The target is a DNA-binding transcriptional regulator of the CsgD family, from Phyllobacteriaceae.

Target sequence: MLAIQTTLAAPLHAERSVTSRAQLARFLRGICLDIGADHYILVQPSVERGPKSVRIISSNWVFDALEDFGSEGIANLIESGNTTGVGERPQALTPETSPFLSTRERAGLVEHGHVELYCQKLSACGTMAFVLFSSHISGQIQPTALTLAHMKCCYGLAQFFKSNDNFAANDPLSERERECLLWVSEGKTTDEVALILGVSANTINSYIANAIQKFGANNRAMAIATAIRSGII

Starting minibinder sequence: SEEEYVKIFLASNDIYDEANDLRDNGSNEKEYKKVEKKIEKLRKKIDKLDPDEPIVEFFRAKLQYIEKILEEAR

A model of the two together, with the target as the first chain:
């Protein structure tokens, strides 16, 4: 794996700035190359969306995998790592023996190429997150590279949140509007979102209209794009 | 040097967890002073780094945040 070794030798200052979602995605993909991972998913715990839920900040998981797990499934996966402090070493997940994962969730990991997984708890100056790195081949992720990757993740996340705290602090959406936009961005119809959130379809239409107006968008596709670019969803 | 940065990073994580423990579970003056001394020791290591390296600003900001947590534990 010559390319991986070359990437691991790259100096930290080669990572110029991590301030946009596109820059964050490139940064995390670079870390995947450094450590031998194929996939990453970066999340925050979300008490606003109910117990055992997460907000996905950035991921290169295919959509079908995210859909199979959902927010609760990803939260269960993080919980299976039993990571309680930032000083703990990155821990290999053992999904096959986890009491927190269903048989379907375990099969879904293997089906989508998440055979080997490591979870890291990140702290970035008052903001906490988790990143999971995974590979389709057991033994491909290099454990000796994980500590440096942990530092790089915390450093990059601190830059990202510092630059995007103004968007989060200036988030014009209510919690319901944000939830609605998230489900619509995943392709759910108004009726499906209404069922999921336990409200009427008219209420969902009002949430969408309010989100469009609050962003000054021309339509819901633009509102969704704005929310994603701003890190709101 | 990346090895030196990693050592500072790991030490800062330990101090972070200790400060949060004190904030969440209560503290006494002895425990407070122990963490405070660890912060000062780590600050001295950070002060020896090249101040123009961007990661140094990250380490300094992290220490400032840990100090805030520790103050909340009082």
């Amino acid at each position: 794996m010559l390319a991986i070794q070359t990437t691991l030798a790259a100096p930290l200052h080669a990572e110029r700035s991590v301030t946009s979602r596109a820059q964050l995605a490139r940064f995390l993909r670079g870390i995947c190359l450094d450590i031998g991972a194929d996939h990453y998913i970066l999340v925050q715990p979300s008490v606003e969306r109910g117990p055992k839920s997460v907000r996905i900040i950035s991921s290169n998981w295919v959509f079908d995998a995210l859909e199979d797990f959902g927010s609760e499934g990803i939260a269960n996966l993080i919980e299976s790592g039993n990571t309680t402090g930032v000083g703990e070493r990155p821990q290999a997940l053992t999904p096959e023996t986890s009491p927190f994962l269903s048989t379907r969730e375990r099969a879904g990991l293997v089906e989508h190429g998440h055979v080997e997984l490591y979870c890291q708890k990140l702290s970035a100056c008052g903001t906490m997150a988790f990143v999971l790195f995974s590979s389709h081949i057991s033994g491909q992720i290099q454990p000796t590279a994980l500590t440096l990757a942990h530092m790089k993740c915390c450093y990059g996340l601190a830059q990202f949140f510092k630059s995007n705290d103004n968007f989060a602090a200036n988030d014009p959406l209510s919690e319901r509007e944000r939830e609605c936009l998230l489900w619509v961005s995943e392709g759910k119809t108004t009726d499906e979102v209404a069922l999921i959130l336990g409200v009427s379809a008219n209420t969902i239409n009002s949430y969408i209209a309010n989100a469009i107006q609050k962003f000054g968008a021309n339509n819901r596709a633009m509102a969704i794009a704005t929310a994603i670019r701003s890190g709101i969803i | 040097s990346e090895e030196e940065y990693v050592k500072i990073f790991l030490a800062s994580n330990d101090i972070y967890d200790e400060a949060n423990d004190l904030r969440d579970n209560g503290s006494n003056e002895k425990e407070y002073k122990k963490v405070e001394k660890k912060i000062e020791k780590l600050r001295k290591k950070i002060d020896k780094l090249d101040p123009d390296e961007p990661i140094v600003e990250f380490f300094r900001a992290k220490l400032q945040y840990i100090e805030k947590i520790l103050e909340e534990a009082r």

Every structure and binding outcome here comes from prediction, not measurement.

Problem: State how the replacement F58L alters the binder's interaction with the target.

Solution: The predicted interaction is greatly diminished. In the parent, meaning the best design so far, F58 on the binder's third helix rests against C154, Y155 and A158 of a target helix. With leucine, no reliable pose emerges. Leucine is hydrophobic too, so this patch probably needs the size or flat face of the ring.

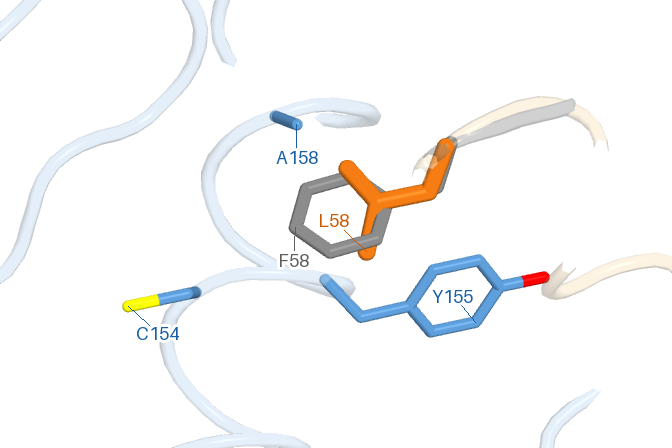
F58L laid onto the parent's pose beside target C154, Y155 and A158, with the old side chain gray, the new one orange and target residues blue. Only one of the repeated predictions is pictured each time, with dashes for its possible hydrogen bonds; the discussion ignores those that don't recur across predictions.

Problem: Compared with the parent, does the I55F variant have improved binding?

Solution: No, predicted binding is on a par. I55, also on the third helix, lies against target M151 and Y155. Phenylalanine keeps both and reaches target L12 in a loop. The site appears to have room for a ring without rewarding it, and the parent stays.

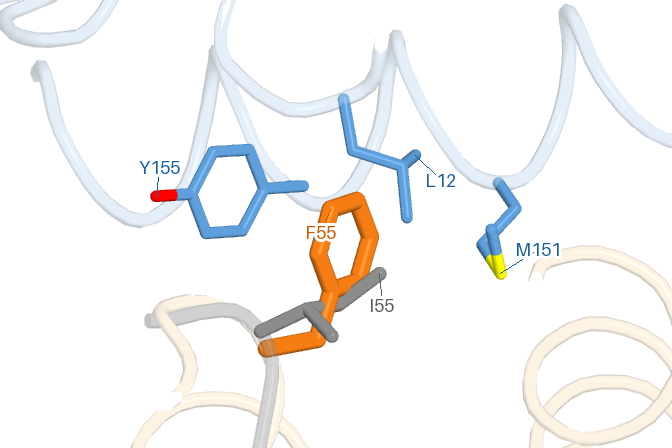
I55F with target L12, M151 and Y155.

Problem: True or false: with E2K, the binder no longer binds as well as the parent.

Solution: True, it is predicted to bind far less well. E2, at the start of the first helix, leans on target L148. Lysine finds no stable partner, and the binder adopts a different pose. Reversing the charge may be responsible, though losing one nonpolar contact hardly explains so large a drop.

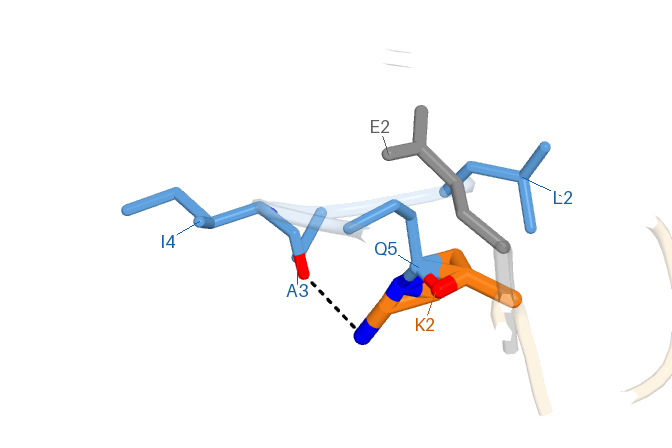
E2K, with the parent laid onto the variant's pose, near target L2, A3, I4 and Q5.

Problem: Predict the consequence of Y16Q for target engagement.

Solution: Stronger engagement is predicted. Y16, on the first helix, touches target V86 and S123 and hydrogen-bonds to that serine. Glutamine preserves the V86 contact and the hydrogen bond, while binder F58 gains contact with target C125. A slimmer, flexible polar side chain may fit more easily between the target's loop and strand. This variant becomes the parent.

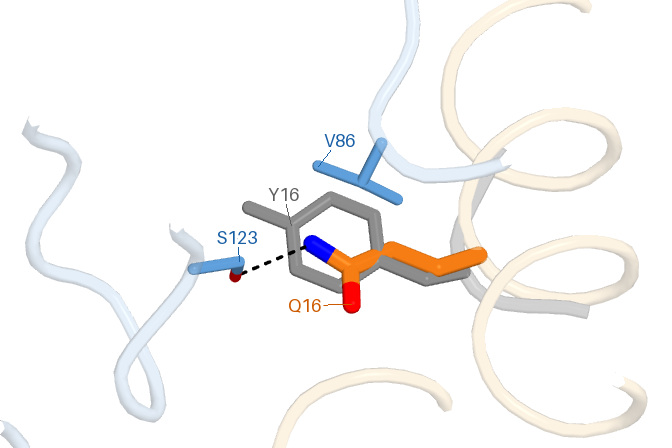
Y16Q with target V86 and S123.

Problem: What is the binding outcome of V6L?

Solution: No meaningful shift is predicted. V6, on the first helix, sits against target L148 and M151. Leucine holds on to M151 and trades L148 for T147. One nonpolar contact seems as useful as the other, and valine stays.

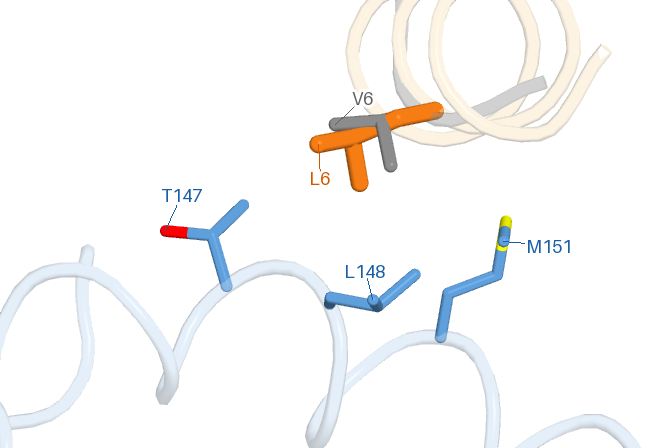
V6L with target T147, L148 and M151.

Problem: State how K41N alters the interaction with the target.

Solution: It leaves the predicted interaction essentially unaltered. Position 41 is on the binder's second helix, where neither lysine nor asparagine makes lasting contact with the target. The replacement is not kept.

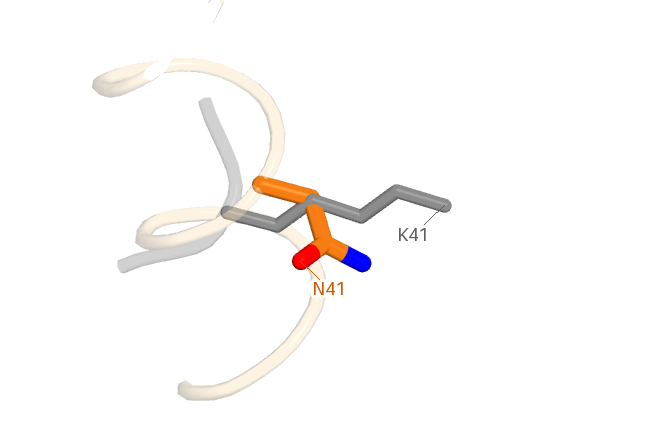
K41N, with no target residue close enough to draw.

Problem: Compared with the parent, does D17Y+A61L improve binding?

Solution: No, predicted binding declines. D17, on the first helix, touches target G85 and hydrogen-bonds to the backbone of V86 and G87, a natural role for a short carboxylate. Tyrosine merely lies against V86, and binder N13 and Q16 lose their hold on that residue. On the third helix, L61 only grazes target C125, as alanine does. The loosened loop is a plausible cause, but the two replacements cannot be judged separately.

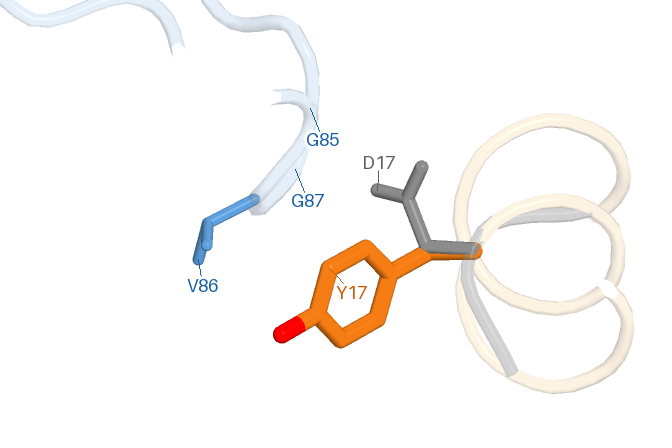
D17Y, with the parent laid onto the variant's pose, beside target G85, V86 and G87.

Problem: True or false: with Y5N+Y65S, the binder no longer binds as well as the parent.

Solution: True, it is expected to bind less well. On the first helix, asparagine still reaches target M151 as Y5 does. On the third, Y65 covers target C125 and G126, whereas serine has no consistent contact. Binder N13 also loses its hydrogen bond to target V86, Q16 leaves V86, and F58 leaves C125. Losing the ring at 65 may matter more, but this pair does not isolate it.

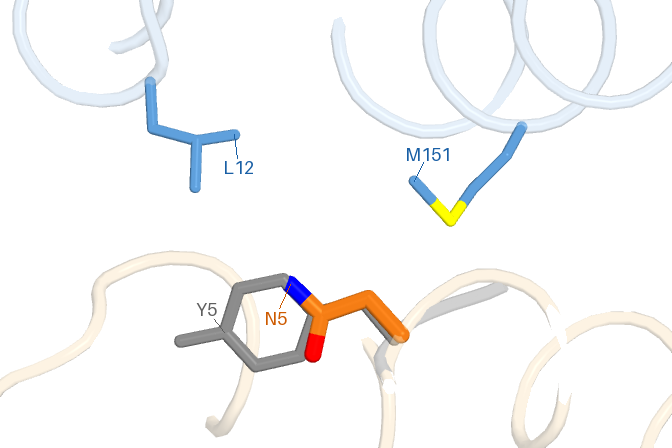
Y5N with target L12 and M151.

Problem: Predict the consequence of I55L for target engagement.

Solution: Probably no change in engagement, the prediction says. Like phenylalanine, leucine retains isoleucine's contacts with target M151 and Y155 and adds L12. This position appears tolerant of different hydrophobic shapes, and the parent keeps I55.

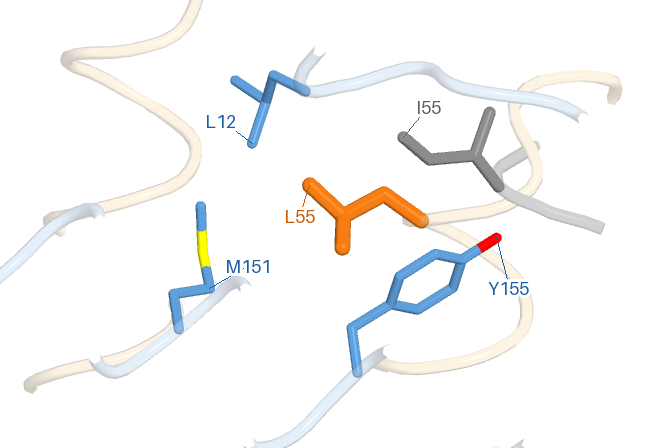
I55L with target L12, M151 and Y155.

Problem: What is the binding outcome of D17K+I55W?

Solution: The prediction shows no meaningful shift, so the parent stands. Lysine gives up D17's backbone hydrogen bonds and only brushes target V86, from which binder N13 and Q16 detach. Tryptophan keeps target M151 and Y155, adds L12 and K152, and hydrogen-bonds to the L12 backbone. A gain at 55 may offset a loss at 17, or the loop contacts may matter less than they appear to.

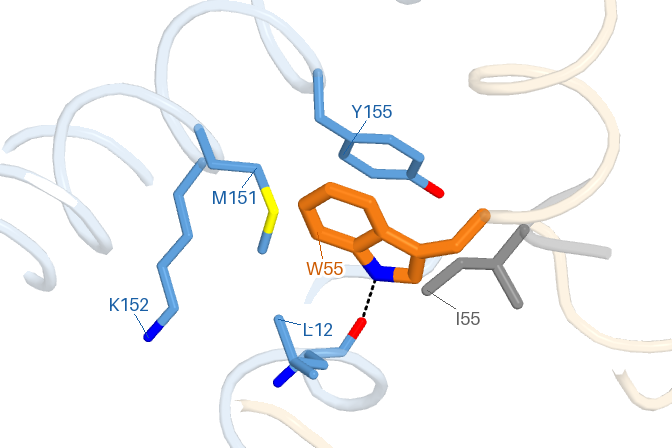
I55W with target L12, M151, K152 and Y155.

Problem: State how F9Y alters the interaction with the target.

Solution: The modelled interaction is sharply diminished. F9, on the first helix, nestles against target H150, M151 and C154. Tyrosine hydrogen-bonds to H150 and still touches M151, but loses C154, and the pose shifts. Binder V6 leaves M151, and the hydrogen bonds from binder N13 to target V86 and from Q16 to target S123 disappear. The site seems to have no room for a hydroxyl unless the whole binder moves.

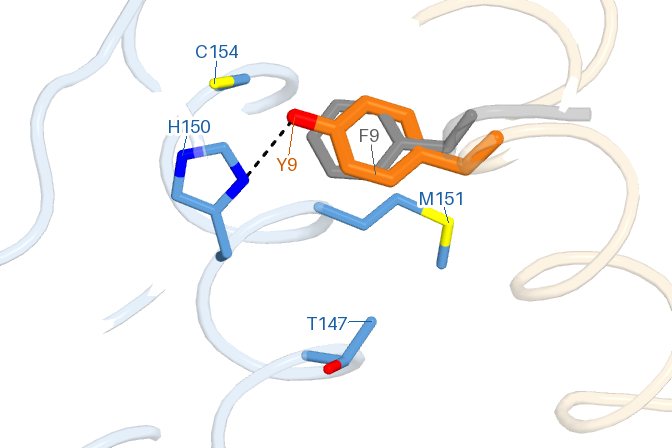
F9Y with target T147, H150, M151 and C154.

Problem: Compared with the parent, does F9Y+Y65E improve binding?

Solution: No, predicted binding declines steeply. Y9 again exchanges F9's contact with target C154 for a hydrogen bond to H150, and E65 fails to replace tyrosine against target C125 and G126. The pose moves, and binder N13 and Q16 come off target V86. Since F9Y alone causes a large drop, this variant says little about glutamate at 65.

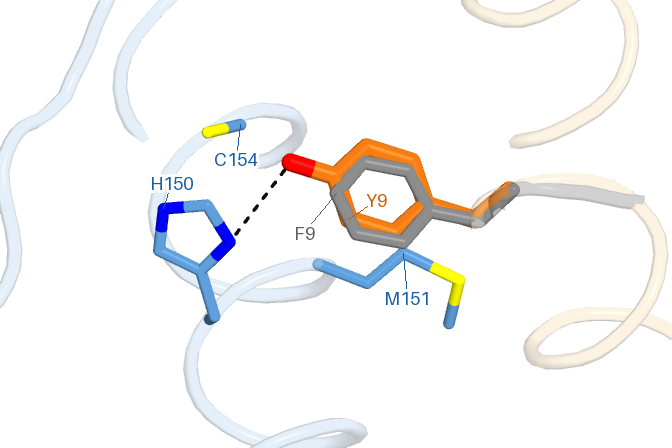
F9Y, with the parent laid onto the variant's pose, beside target H150, M151 and C154.

Problem: True or false: with Y65W, the binder no longer binds as well as the parent.

Solution: False; it is predicted to bind about as well. Tryptophan covers target C125 and G126 just as tyrosine does, and binder F58 leaves C125 at no evident cost. Glycine has no side chain, so either ring can presumably lie close to the backbone. Y65 stays.

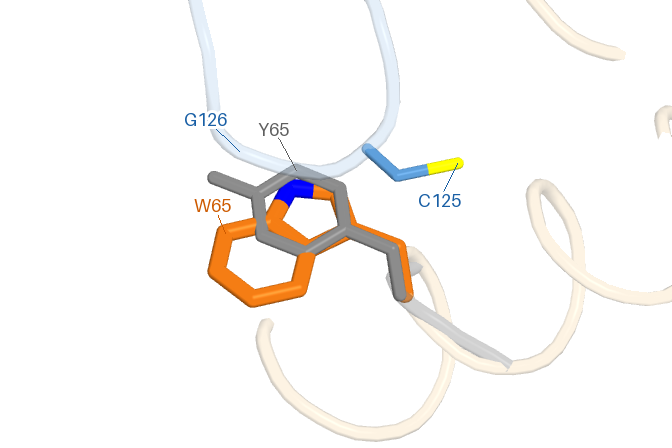
Y65W with target C125 and G126.

Problem: Predict the consequence of Y65N for target engagement.

Solution: Much weaker engagement is predicted. Asparagine does not maintain the ring's contact with target C125 and G126, and binder N13 and Q16 release target V86. A new salt bridge between binder D14 and target R89 does not compensate. Together with Y65W, this single replacement suggests that position 65 needs a broad aromatic surface.

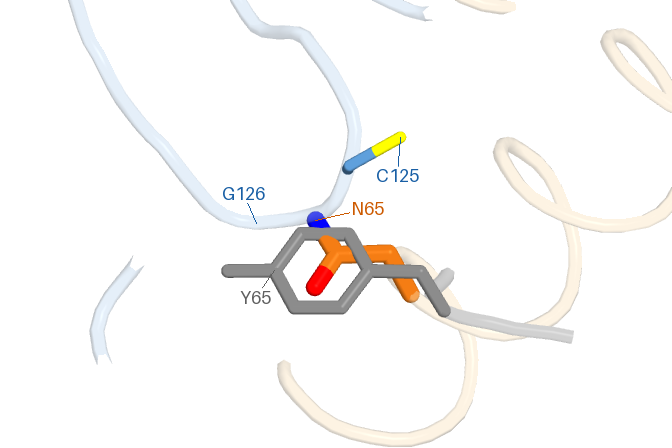
Y65N with target C125 and G126.

Problem: What is the binding outcome of E2R?

Solution: A large predicted reduction. Arginine abandons E2's contact with target L148 and just skims target H13. The pose shifts, separating binder V6 from target M151 and binder N13 from target V86. Both positively charged replacements at position 2 fare badly, perhaps because target K152, a helical turn from L148, repels them.

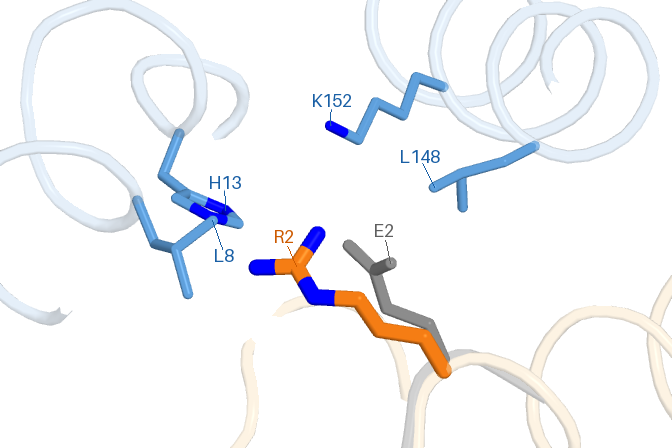
E2R, with the parent laid onto the variant's pose, near target L8, H13, L148 and K152.

Problem: State how E3N+N13L alters the interaction with the target.

Solution: The predicted interaction is diminished. Both positions are on the first helix, and position 3 has no firm target contact before or after. N13 touches target V86 and hydrogen-bonds to its backbone; leucine's side chain cannot make that bond and lies against target E88 and R89 instead. Binder Q16 leaves target V86 and S123 to hydrogen-bond with E88, binder D17 leaves target G85, and binder D14 and D17 form salt bridges with R89. This rearranged grip seems less suitable, with N13L the likelier cause, although it is not tested alone.

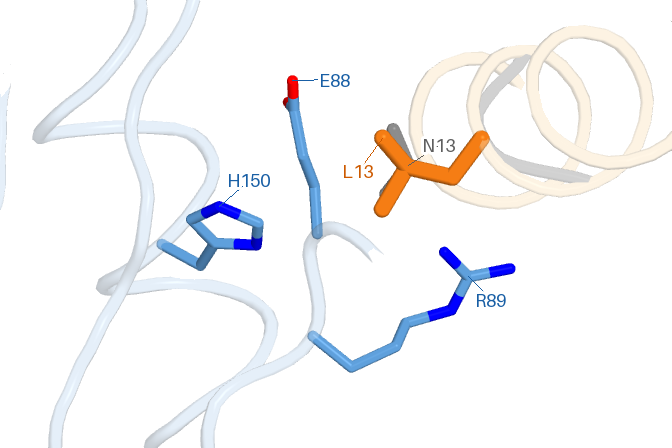
N13L, with the parent laid onto the variant's pose, beside target E88, R89 and H150.

Problem: Compared with the parent, does A61D+K62R improve binding?

Solution: Yes, predicted binding improves. On the third helix, A61 only grazes target C125, and K62 is in marginal contact with target S123 and C125. Aspartate now forms a salt bridge with target K162, and arginine hydrogen-bonds to the S123 backbone, while binder F58 leaves C125. Turning faint contacts into specific polar ones probably explains the gain, though neither replacement can be credited alone. Both are kept.

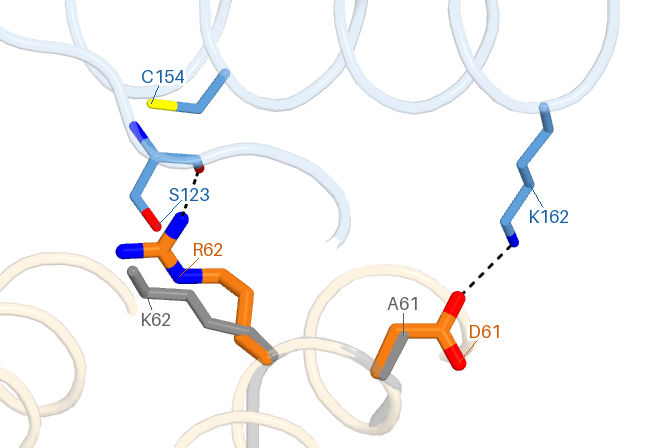
A61D+K62R, with the parent laid onto the variant's pose, beside target S123, C154 and K162.

The best design overall carries Y16Q+A61D+K62R. It has a confidently modelled interface and is predicted to bind better than the starting design.

Final sequence: SEEEYVKIFLASNDIQDEANDLRDNGSNEKEYKKVEKKIEKLRKKIDKLDPDEPIVEFFRDRLQYIEKILEEAR

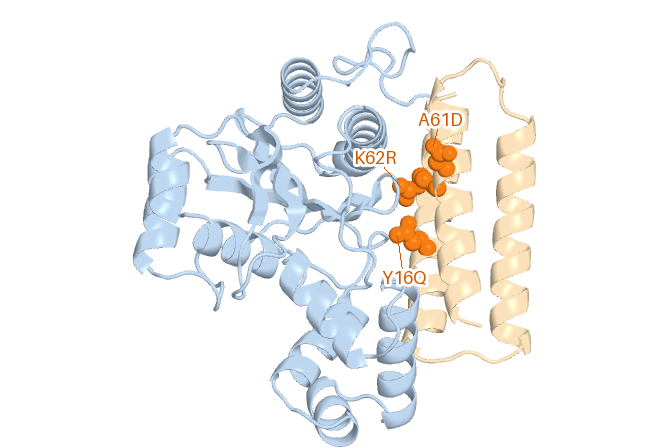
The final complex, with the target pale blue, the binder pale orange and side chains that differ from the start as orange spheres.

The predictions favor a binder that covers the target helix from T147 to A158 with a largely hydrophobic face, supplied here by Y5, V6, F9, L10, I55, F58 and F59. Phenylalanine is preferred at 9 and 58, where even tyrosine and leucine, respectively, are very costly. Position 65 favors tyrosine or tryptophan against target G126. There is more freedom at 6, which accepts valine or leucine, and at 55, which accepts isoleucine, leucine or phenylalanine.

Around this core, the predictions favor polar side chains matched to the target. Glutamine at 16 hydrogen-bonds to target S123, while N13 and D17 meet the loop from G85 to G87, though the evidence for those two comes only from paired replacements. D61 and R62 are favored together: D61 joins binder E57 in pairing with target K162, and R62 reaches the S123 backbone.

The changes to avoid are a positive charge in place of E2, a hydroxyl on F9, a leucine in place of F58 and a small polar residue at 65. A new hydrogen bond or salt bridge is no guarantee of better predicted binding when it displaces the contacts already there.